The target is SaV-like, from an uncultured Caudovirales phage.

Target sequence: MAVENFIIQLYKESVNAMSGTEWMWPESWDLDRKINFLQEALSYGEKHELYEQCGIIRDVKQKIETQK

Starting antibody Fv, with heavy and light chains each numbered sequentially: VH: QVQLVQSGGEVKKPGASVKVSCKASGYTYKYILFSWVRQAPGQGLEWMGWIVPNADVANYEQKFQGRVTMTTDTSTGTAYMELRSLTSDDTAVYYCARGVILDPFFWFDYDRMVWGQGTTVTVSS VL: DIQLTQSPDSLAVSLGERATINCKSSQSLFDSFIGENLLAWYQQKPGQPPKLLIYWASTRKSGVPDRFSGSGSGTDFTLTISSLQAEDVAVYYCQQHDLSSSTFGGGTKVDIK

In silico complex, binder last:
């Protein structure tokens, strides 16, 4: 239980940071890997009913898919 | 270049407790994970658990539940592992290892992982 | 509740020859978030702490000689020493580690034939 709460805390902090101006993807990740990562993160957020984070993930995913 | 310095070796009697310290020098990251691993003479490595100081969370291997307590002093960067109700089977070298958890999503930065030198604990009557 | 089985228990290899160590996991070690297998390899010499060689199954830690390589995925993993040197005489351990649990293999002792 305490470990699960810590994992959720890490998830929330990481997802919230994605909307910030200083967010950096790993240099070795191509677009497909970023999209797969965001899809996995979205599934996790949906499973745990973390809908605020899901919204952020969808916005980030849309942004990088347009590559604008 | 980051070093972990562990406390000195100890000789204990059965039934006693031991508390081993592990001090990190160098960078402070938001989420540092201290793992404790032991090795009995002539045997392999055995994971005991970990603690993440800034989250105040510890996770213990089932074998040690109820006998082990892992704590930290964040002001000094020191991790502690206390093992209670010692038997001769607890004679081992006790290692700490420090990892860094990177954002996003639980990345363990193995490249920054460091190990302490080990602390020999001998349990004998 | 993951178990790691290493083989062989010990291995003797002539200087300059290839050494191969296997590690089999009771469960897949693939992490879908980062796209990596959460398997590490360590070298340990007598009286010393373990030294990390390989992480994420195949990524060599900085400073580790390129004669050390890791391969495999899912449940089957291999550490290869392409040209054994005298200083490579040690015990080698695989480790599974995530935030939920950690397990070491039983170790493989490598000696010069």
């Amino acid at each position: 239980m305490a470990v699960e709460n810590f994992i959720i805390q890490l998830y929330k902090e990481s997802v919230n940071a994605m909307s910030g101006t200083e967010w950096m993807w790993p240099e070795s990740w191509d677009l497909d890997r970023k999209i797969n990562f965001l899809q996995e993160a979205l599934s996790y957020g949906e499973k745990h009913e973390l809908y605020e984070q899901c919204g952020i993930i969808r916005d980030v995913k849309q942004k990088i898919e347009t590559q604008k | 270049q980051v070093q972990l310095v562990q406390s000195g070796g100890e000789v204990k009697k059965p039934g006693a407790s031991v508390k081993v310290s592990c001090k990190a020098s160098g960078y402070t990251y938001k989420y540092i994970l201290f793992s404790w691993v032991r090795q009995a003479p002539g045997q392999g490595l055995e994971w005991m658990g970990w603690i993440v100081p800034n989250a105040d969370v510890a996770n213990y291997e089932q074998k040690f539940q109820g006998r082990v307590t892992m704590t930290t002093d964040t002001s000094t960067g020191t991790a502690y592992m206390e093992l209670r109700s010692l038997t001769s089977d607890d004679t081992a070298v006790y290692y700490c290892a420090r990892g860094v958890i990177l954002d996003p999503f639980f990345w363990f930065d193995y490249d920054r992982m460091v190990w302490g030198q080990g602390t020999t604990v001998t349990v004998s009557s | 509740d993951i178990q790691l089985t290493q083989s062989p228990d010990s291995l003797a290899v002539s200087l300059g020859e290839r050494a191969t160590i296997n590690c089999k996991s009771s469960q897949s070690l693939f992490d879908s978030f980062i796209g990596e297998n959460l398997l590490a390899w360590y070298q340990q010499k007598p009286g010393q702490p373990p030294k990390l060689l390989i992480y994420w199954a195949s990524t060599r830690k900085s400073g580790v000689p390129d004669r050390f390589s890791g391969s495999g995925s899912g449940t089957d993993f291999t550490l290869t020493i392409s040209s054994l040197q005298a200083e490579d005489v040690a015990v080698y351990y695989c480790q599974q580690h995530d935030l939920s649990s950690s397990t070491f293999g039983g170790g493989t002792k490598v000696d010069i034939k």

None of these binders has been made or assayed, and all structures and effects on binding are predictions.

## Variant 1

Heavy Y31→N, A55→V and A58→L are combined with light S32→Y. Heavy Y31 packs against target F6, L10 and E13 and hydrogen-bonds to Q9 and E13. Heavy A55 touches target F6, heavy A58 grazes target V3, and light S32 hydrogen-bonds to target N36 and E40.

The variant scores below the starting design. Its placement is too uncertain to read contacts from, though losing the well-connected tyrosine is a plausible cost.

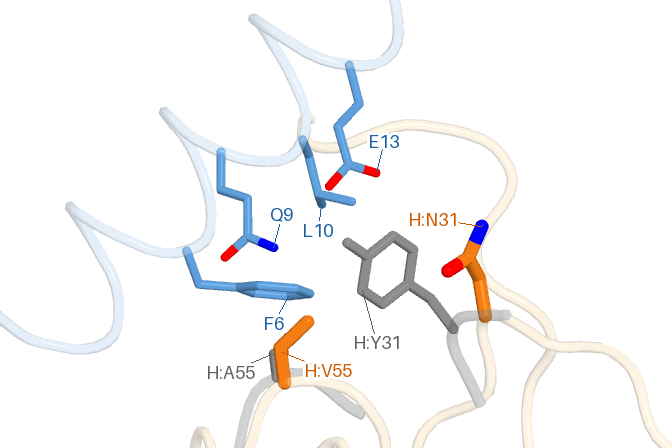
Heavy Y31→N and A55→V, overlaid on the earlier pose near target F6, Q9, L10 and E13, with old side chains gray, new ones orange and target residues blue. Throughout, dashed lines are the polar contacts of just the one model drawn; a bond that most other predictions lack is treated as absent in the text.

## Variant 2

The substitutions are heavy A55→L, V57→W, P104→W and F105→L. The first two original residues share target F6, with heavy V57 also covering target A2 and V3. Heavy P104 meets target W23, and heavy F105 meets target M18 and F37.

The modelled interaction gets weaker, and no reliable pose emerges. Three side chains grow at once, so crowding is possible.

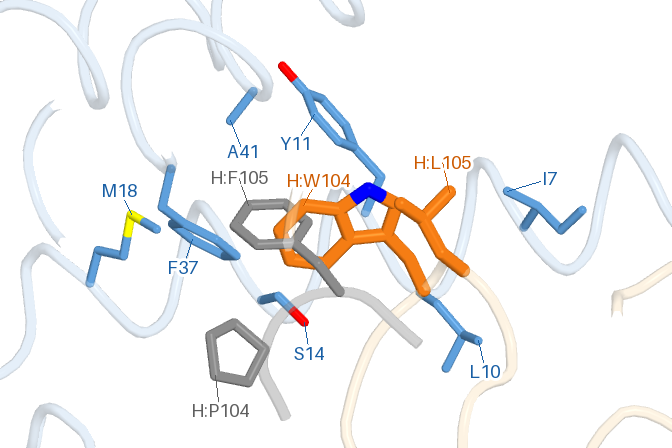
Heavy P104→W and F105→L, overlaid on the earlier pose near target Y11, M18 and F37.

## Variant 3

Heavy P104→L replaces the proline against target W23, and light S32→R replaces the serine bonded to target N36 and E40.

This is a better predicted binder, and both substitutions carry forward. Light R32 lies along target E40 and forms a salt bridge with it, while heavy L104 only brushes target S14 and F37. The new charge pair is the likelier source of the gain, but neither change is tried alone.

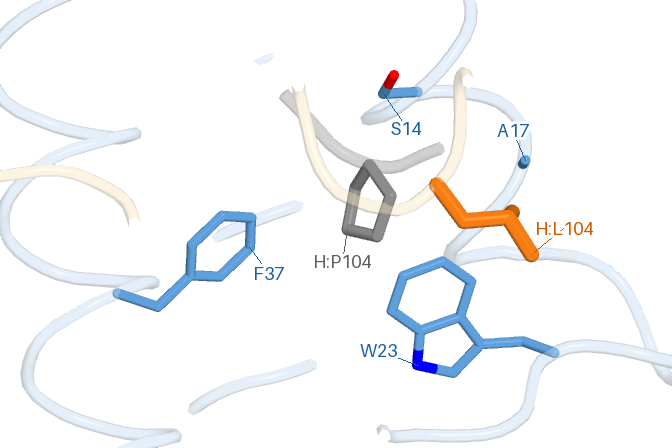
Heavy P104→L with target S14, A17, W23 and F37.

## Variant 4

Heavy K30→Y and D103→H accompany light F33→Y and I34→F. Heavy K30 forms a salt bridge with target E13, and heavy D103 grazes target L10 and S14. Light F33 covers target F37, E40, A41 and Y44, while light I34 has a backbone hydrogen bond to target R33.

Predicted binding falls below the best design so far. The salt bridge and backbone bond disappear, and light Y33 keeps only target E40 and Y44. Light F34 reaches target W29 and F37 and heavy H103 skims target W23, apparently too little to compensate.

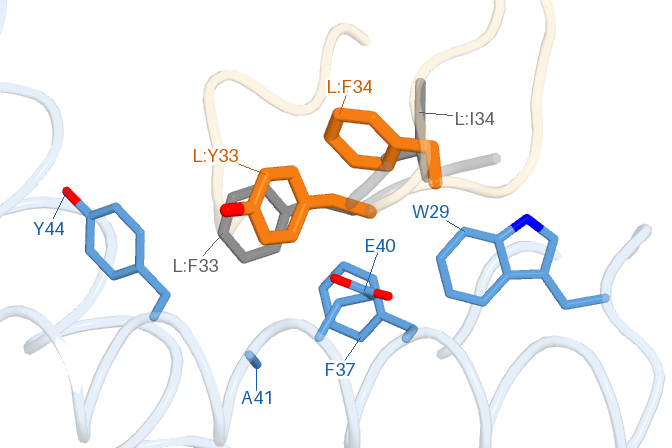
Light F33→Y and I34→F with target W29, F37, E40, A41 and Y44.

## Variant 5

Heavy D103→V changes a residue at the fringe of target L10 and S14, and light L99→V shortens one resting on target I7.

The result is a poorer predicted binder. Heavy V103 packs against target M18, W23 and F37, and light V99 against target V3 and I7. However, the binder shifts, taking heavy Y31 off target F6 and heavy W50 and V57 off target V3. The new hydrophobic contacts may come at the expense of established ones.

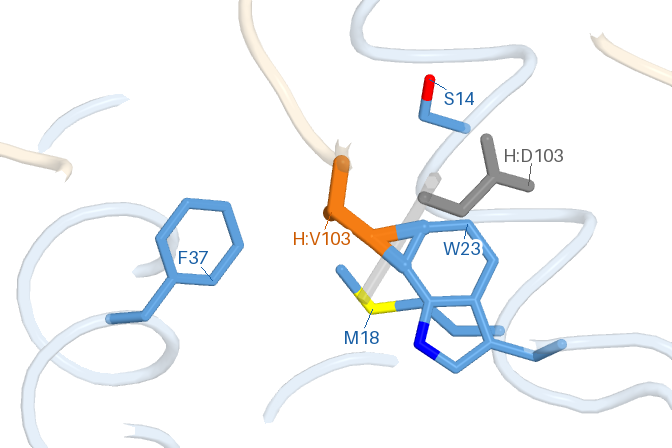
Heavy D103→V near target S14, M18, W23 and F37, with the old binder overlaid on the new pose.

## Variant 6

Heavy I101→L and F106→N are made together. The isoleucine sits on target F6 and L10, and the phenylalanine now only grazes target L10.

The modelled interaction is essentially unchanged, and neither is kept. Heavy L101 retains target F6 alone, and heavy N106 makes no lasting contact, suggesting that the ring contributes little here.

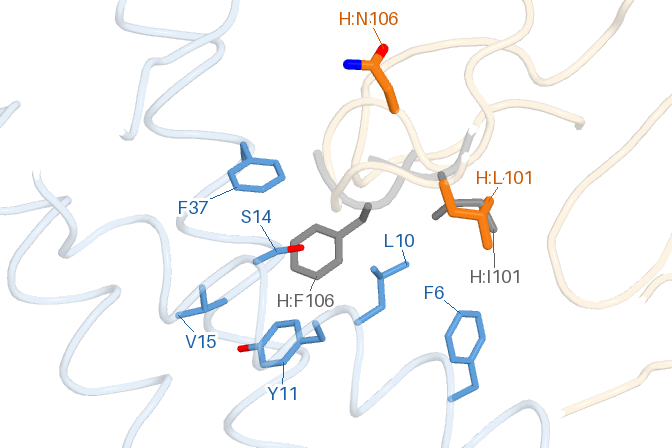
Heavy I101→L and F106→N with target F6, L10, Y11 and F37.

## Variant 7

Heavy D103→L alone replaces the aspartate that skims target L10 and S14.

It scores level with the best design so far and is set aside. The leucine packs against target E13 and gains a backbone hydrogen bond to target S14. These contacts bring no net benefit, and the position evidently does not require a charge.

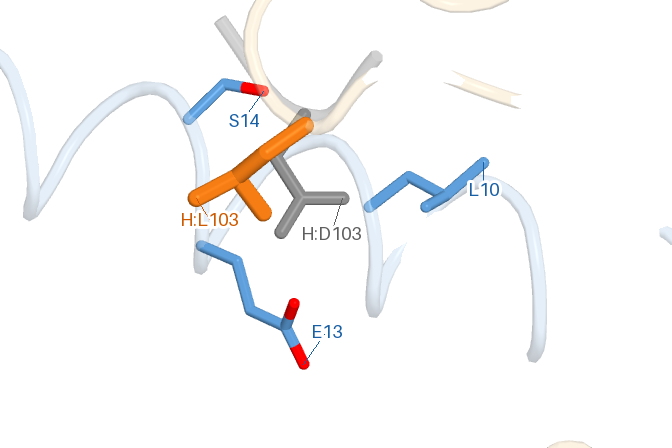
Heavy D103→L with target L10, E13 and S14.

## Variant 8

Heavy W50→F and V52→S alter the residues on target V3 and F6, respectively. Light R32→T replaces the salt-bridge partner of target E40, and light L99→F enlarges the residue on target I7.

The modelled interaction weakens. Heavy F50 moves onto target F6, heavy S52 leaves it, and light F99 stays on target I7. Light T32 offers just a backbone bond to target N36. The pose slides, pulling heavy Y31 from target F6 and L10 and heavy K30 from target E13. Losing both salt bridges and this packing probably contributes.

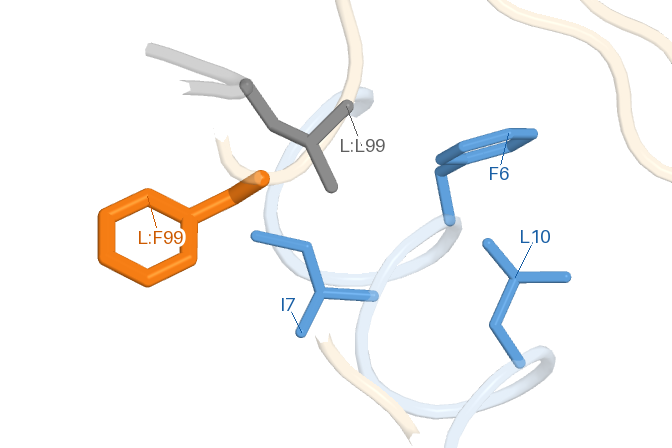
Light L99→F with target F6, I7 and L10.

## Variant 9

Heavy I101→V, D103→Q and F105→G join light F33→L. Heavy I101 contacts target F6 and L10, heavy D103 is peripheral, and heavy F105 currently has no stable partner. Light F33 spans target F37, E40, A41 and Y44.

Predicted binding holds about steady, and nothing is adopted. Heavy V101 keeps both contacts, heavy Q103 reaches target W23, and heavy G105 brushes target F37. Light L33 loses only target F37, suggesting that this site can do without an aromatic ring.

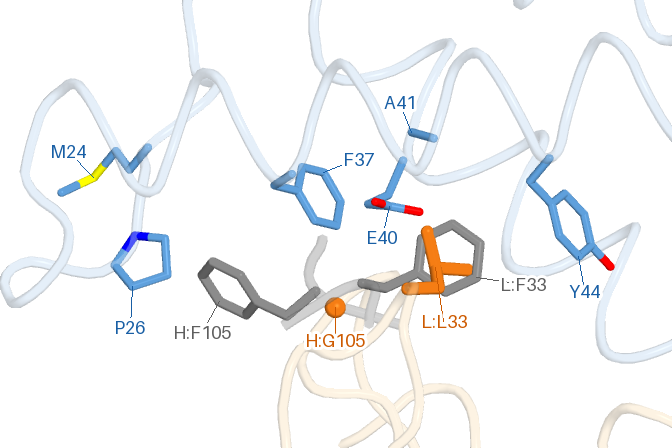
Light F33→L and heavy F105→G with target P26, F37, E40, A41 and Y44.

## Variant 10

Heavy V52→Y enlarges a side chain on target F6, while heavy F105→M replaces one with no consistent contact.

This variant scores below the best design so far. Heavy Y52 packs against target F6 and L10, and heavy M105 against target Y44, but the pose moves. As in variant 8, heavy Y31 trades target F6 and L10 for A17, and heavy K30 loses its salt bridge. Both variants replace heavy V52, hinting that valine helps seat the binder.

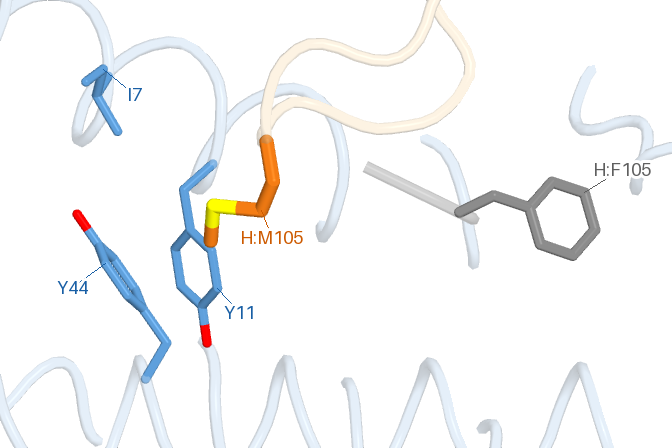
Heavy F105→M near target I7, Y11 and Y44, with the old binder overlaid on the new pose.

## Variant 11

Light F33→M is the only substitution, at the residue covering target F37, E40, A41 and Y44.

The modelled interaction gets stronger, making this the best design so far. Methionine keeps target F37, E40 and Y44, while heavy F105 now settles against target W23, W25 and W29. A flexible hydrophobic side chain may fit this helix face while letting the heavy CDR3 loop reach the tryptophans.

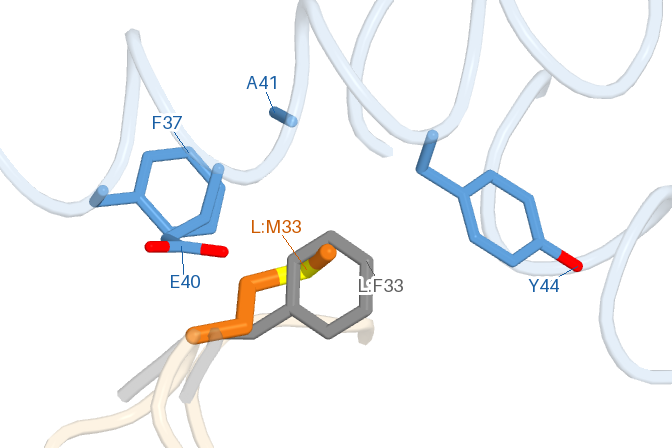
Light F33→M with target F37, E40, A41 and Y44.

## Variant 12

The substitutions are heavy V57→E, A58→M, L102→Y and F105→G. Heavy V57 covers target A2, V3 and F6, heavy A58 grazes target V3, and heavy L102 has no steady partner. Heavy F105 contacts target M18, W23, W25, P26, W29 and F37.

The combination is a poorer predicted binder. Heavy E57 keeps only target F6, heavy G105 merely brushes target S14, and heavy M58 and Y102 find no partner. The pose shifts, breaking the bond from light I34 to target R33. Vacating the tryptophan patch and putting a charge on a nonpolar surface could both hurt.

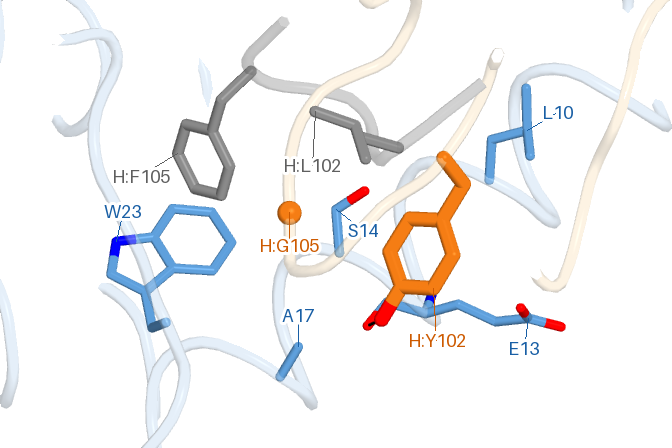
Heavy F105→G and L102→Y near target L10, S14 and W23, with the old binder overlaid on the new pose.

## Variant 13

Heavy K30→H changes the lysine paired with target E13, and heavy F106→V shrinks the residue now on target P26.

There is no appreciable change in predicted binding, so neither is retained. Neither new residue holds a contact, which suggests that this salt bridge is dispensable and is unlikely to explain earlier declines by itself.

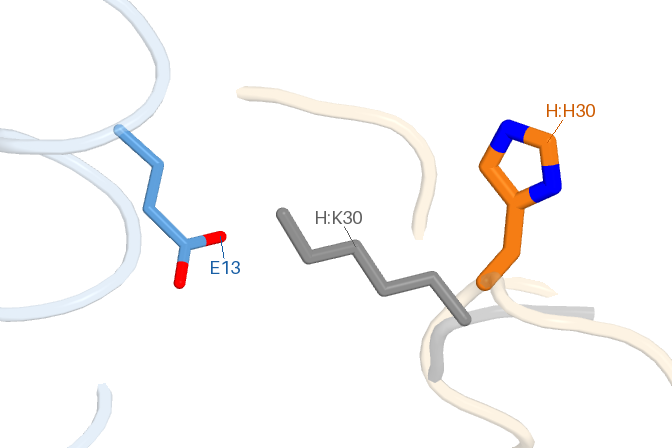
Heavy K30→H with target E13.

## Variant 14

Heavy F105→A and F106→G remove rings from the tryptophan patch and target P26, respectively. Light D31→F and H97→F replace residues with no persistent target contact.

The variant scores above the best design so far, and all four carry forward. Heavy A105 still packs against target W23, P26, W29 and F37, while heavy G106 skims target P26. Heavy D103 gains target W23 and light I34 gains target W29, though light L99 leaves target I7. Less bulk may allow a closer approach. The new phenylalanines make no steady target contact but could act indirectly, so the credit cannot be divided.

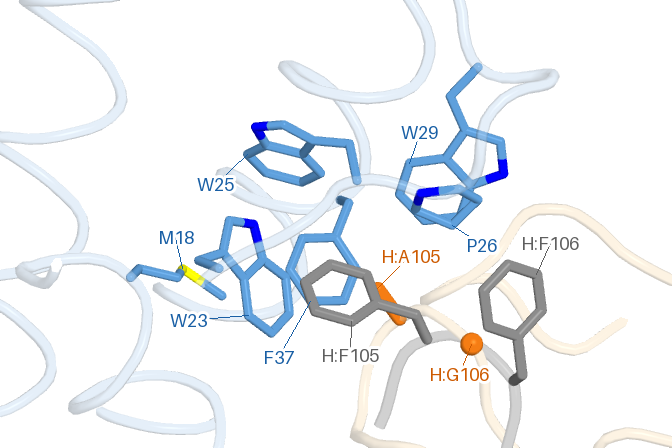
Heavy F105→A and F106→G with target W23, P26, W29 and F37.

## Variant 15

Light E36→D shortens the acidic side chain that forms a salt bridge with target R33.

Modelled binding gets weaker. The bridge survives, so the contacts do not explain the drop, although glutamate's longer reach may give better geometry.

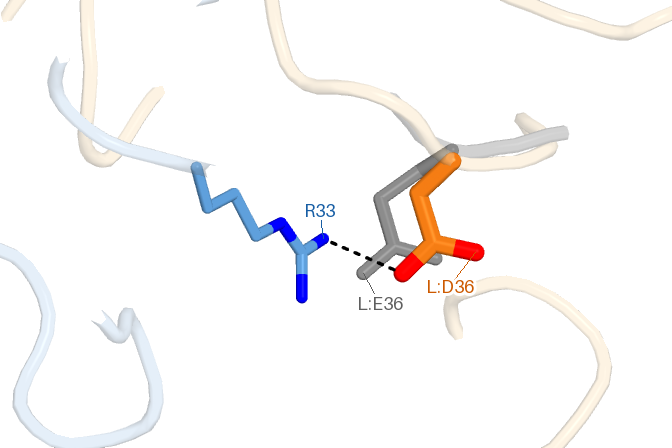
Light E36→D with target R33.

## Variant 16

Heavy L104→E replaces a leucine that now packs against target Y11 and F37 and hydrogen-bonds through the backbone to target S14.

This is a far poorer predicted binder. The glutamate only grazes target S14 and W23. Heavy D103 and A105 both lose target W23, and the alanine also loses target F37. A carboxylate is costly to bury among aromatic rings, and it seems to dislodge the neighboring loop residues too.

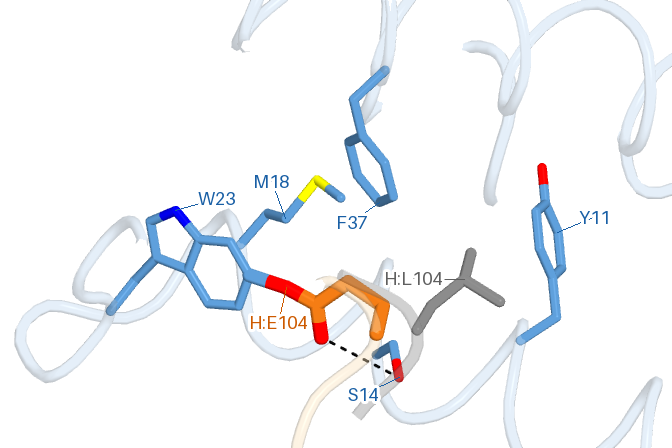
Heavy L104→E with target Y11, S14, M18, W23 and F37.

## Variant 17

Heavy G106→Y adds a ring where glycine skims target P26. Light R32→Y replaces an arginine with a salt bridge to target E40 and a backbone bond to target N36.

The modelled interaction weakens. Heavy Y106 packs against target P26 and light Y32 against target E40, but both polar links are gone. Their loss is a likely cause, though renewed bulk in the heavy loop may also matter.

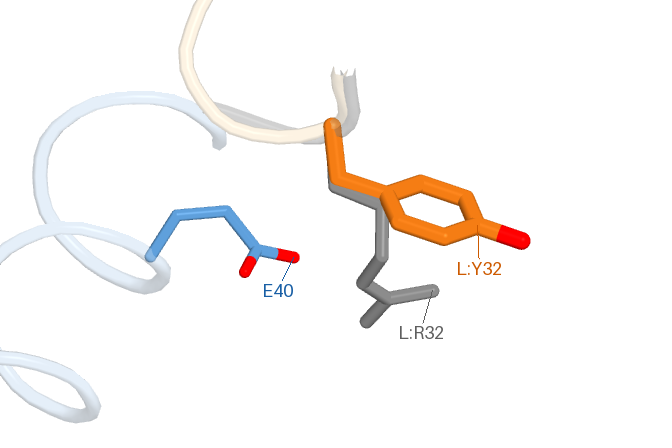
Light R32→Y with target E40.

## What the target favors

The best design overall is variant 14, with a confidently modelled interface and far better predicted binding than the start. It carries heavy P104→L, F105→A and F106→G, and light D31→F, S32→R, F33→M and H97→F.

Final sequence: VH: QVQLVQSGGEVKKPGASVKVSCKASGYTYKYILFSWVRQAPGQGLEWMGWIVPNADVANYEQKFQGRVTMTTDTSTGTAYMELRSLTSDDTAVYYCARGVILDLAGWFDYDRMVWGQGTTVTVSS VL: DIQLTQSPDSLAVSLGERATINCKSSQSLFFRMIGENLLAWYQQKPGQPPKLLIYWASTRKSGVPDRFSGSGSGTDFTLTISSLQAEDVAVYYCQQFDLSSSTFGGGTKVDIK

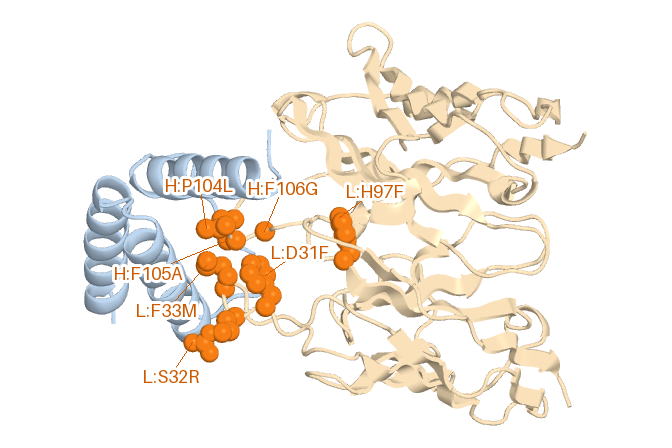
The final complex, with the target pale blue, the binder pale orange and side chains that differ from the start as orange spheres.

On the target helix bearing V3, F6, L10 and E13, the predictions favor keeping heavy Y31 for packing and hydrogen bonding, supported by the nonpolar heavy W50, V52, A55, V57 and I101. Variants that alter these heavy CDR2 residues all score lower, though always with other changes present.

Against target Y11 and F37, they favor a hydrophobic residue such as heavy L104, and a negative charge there is the clearest thing to avoid. Beside it, the small heavy A105 and G106 suit the patch around target W23, P26 and W29, at least together with light F31 and F97.

Along the target helix from R33 to A41, the favored arrangement is a flexible, hydrophobic light M33 between complementary charges: light R32 for target E40, and light E36, rather than aspartate, for target R33. Light I34 adds a backbone bond to target R33. Heavy positions 30 and 103 appear more tolerant, and added contacts that move the binder out of this pose bring no predicted gain.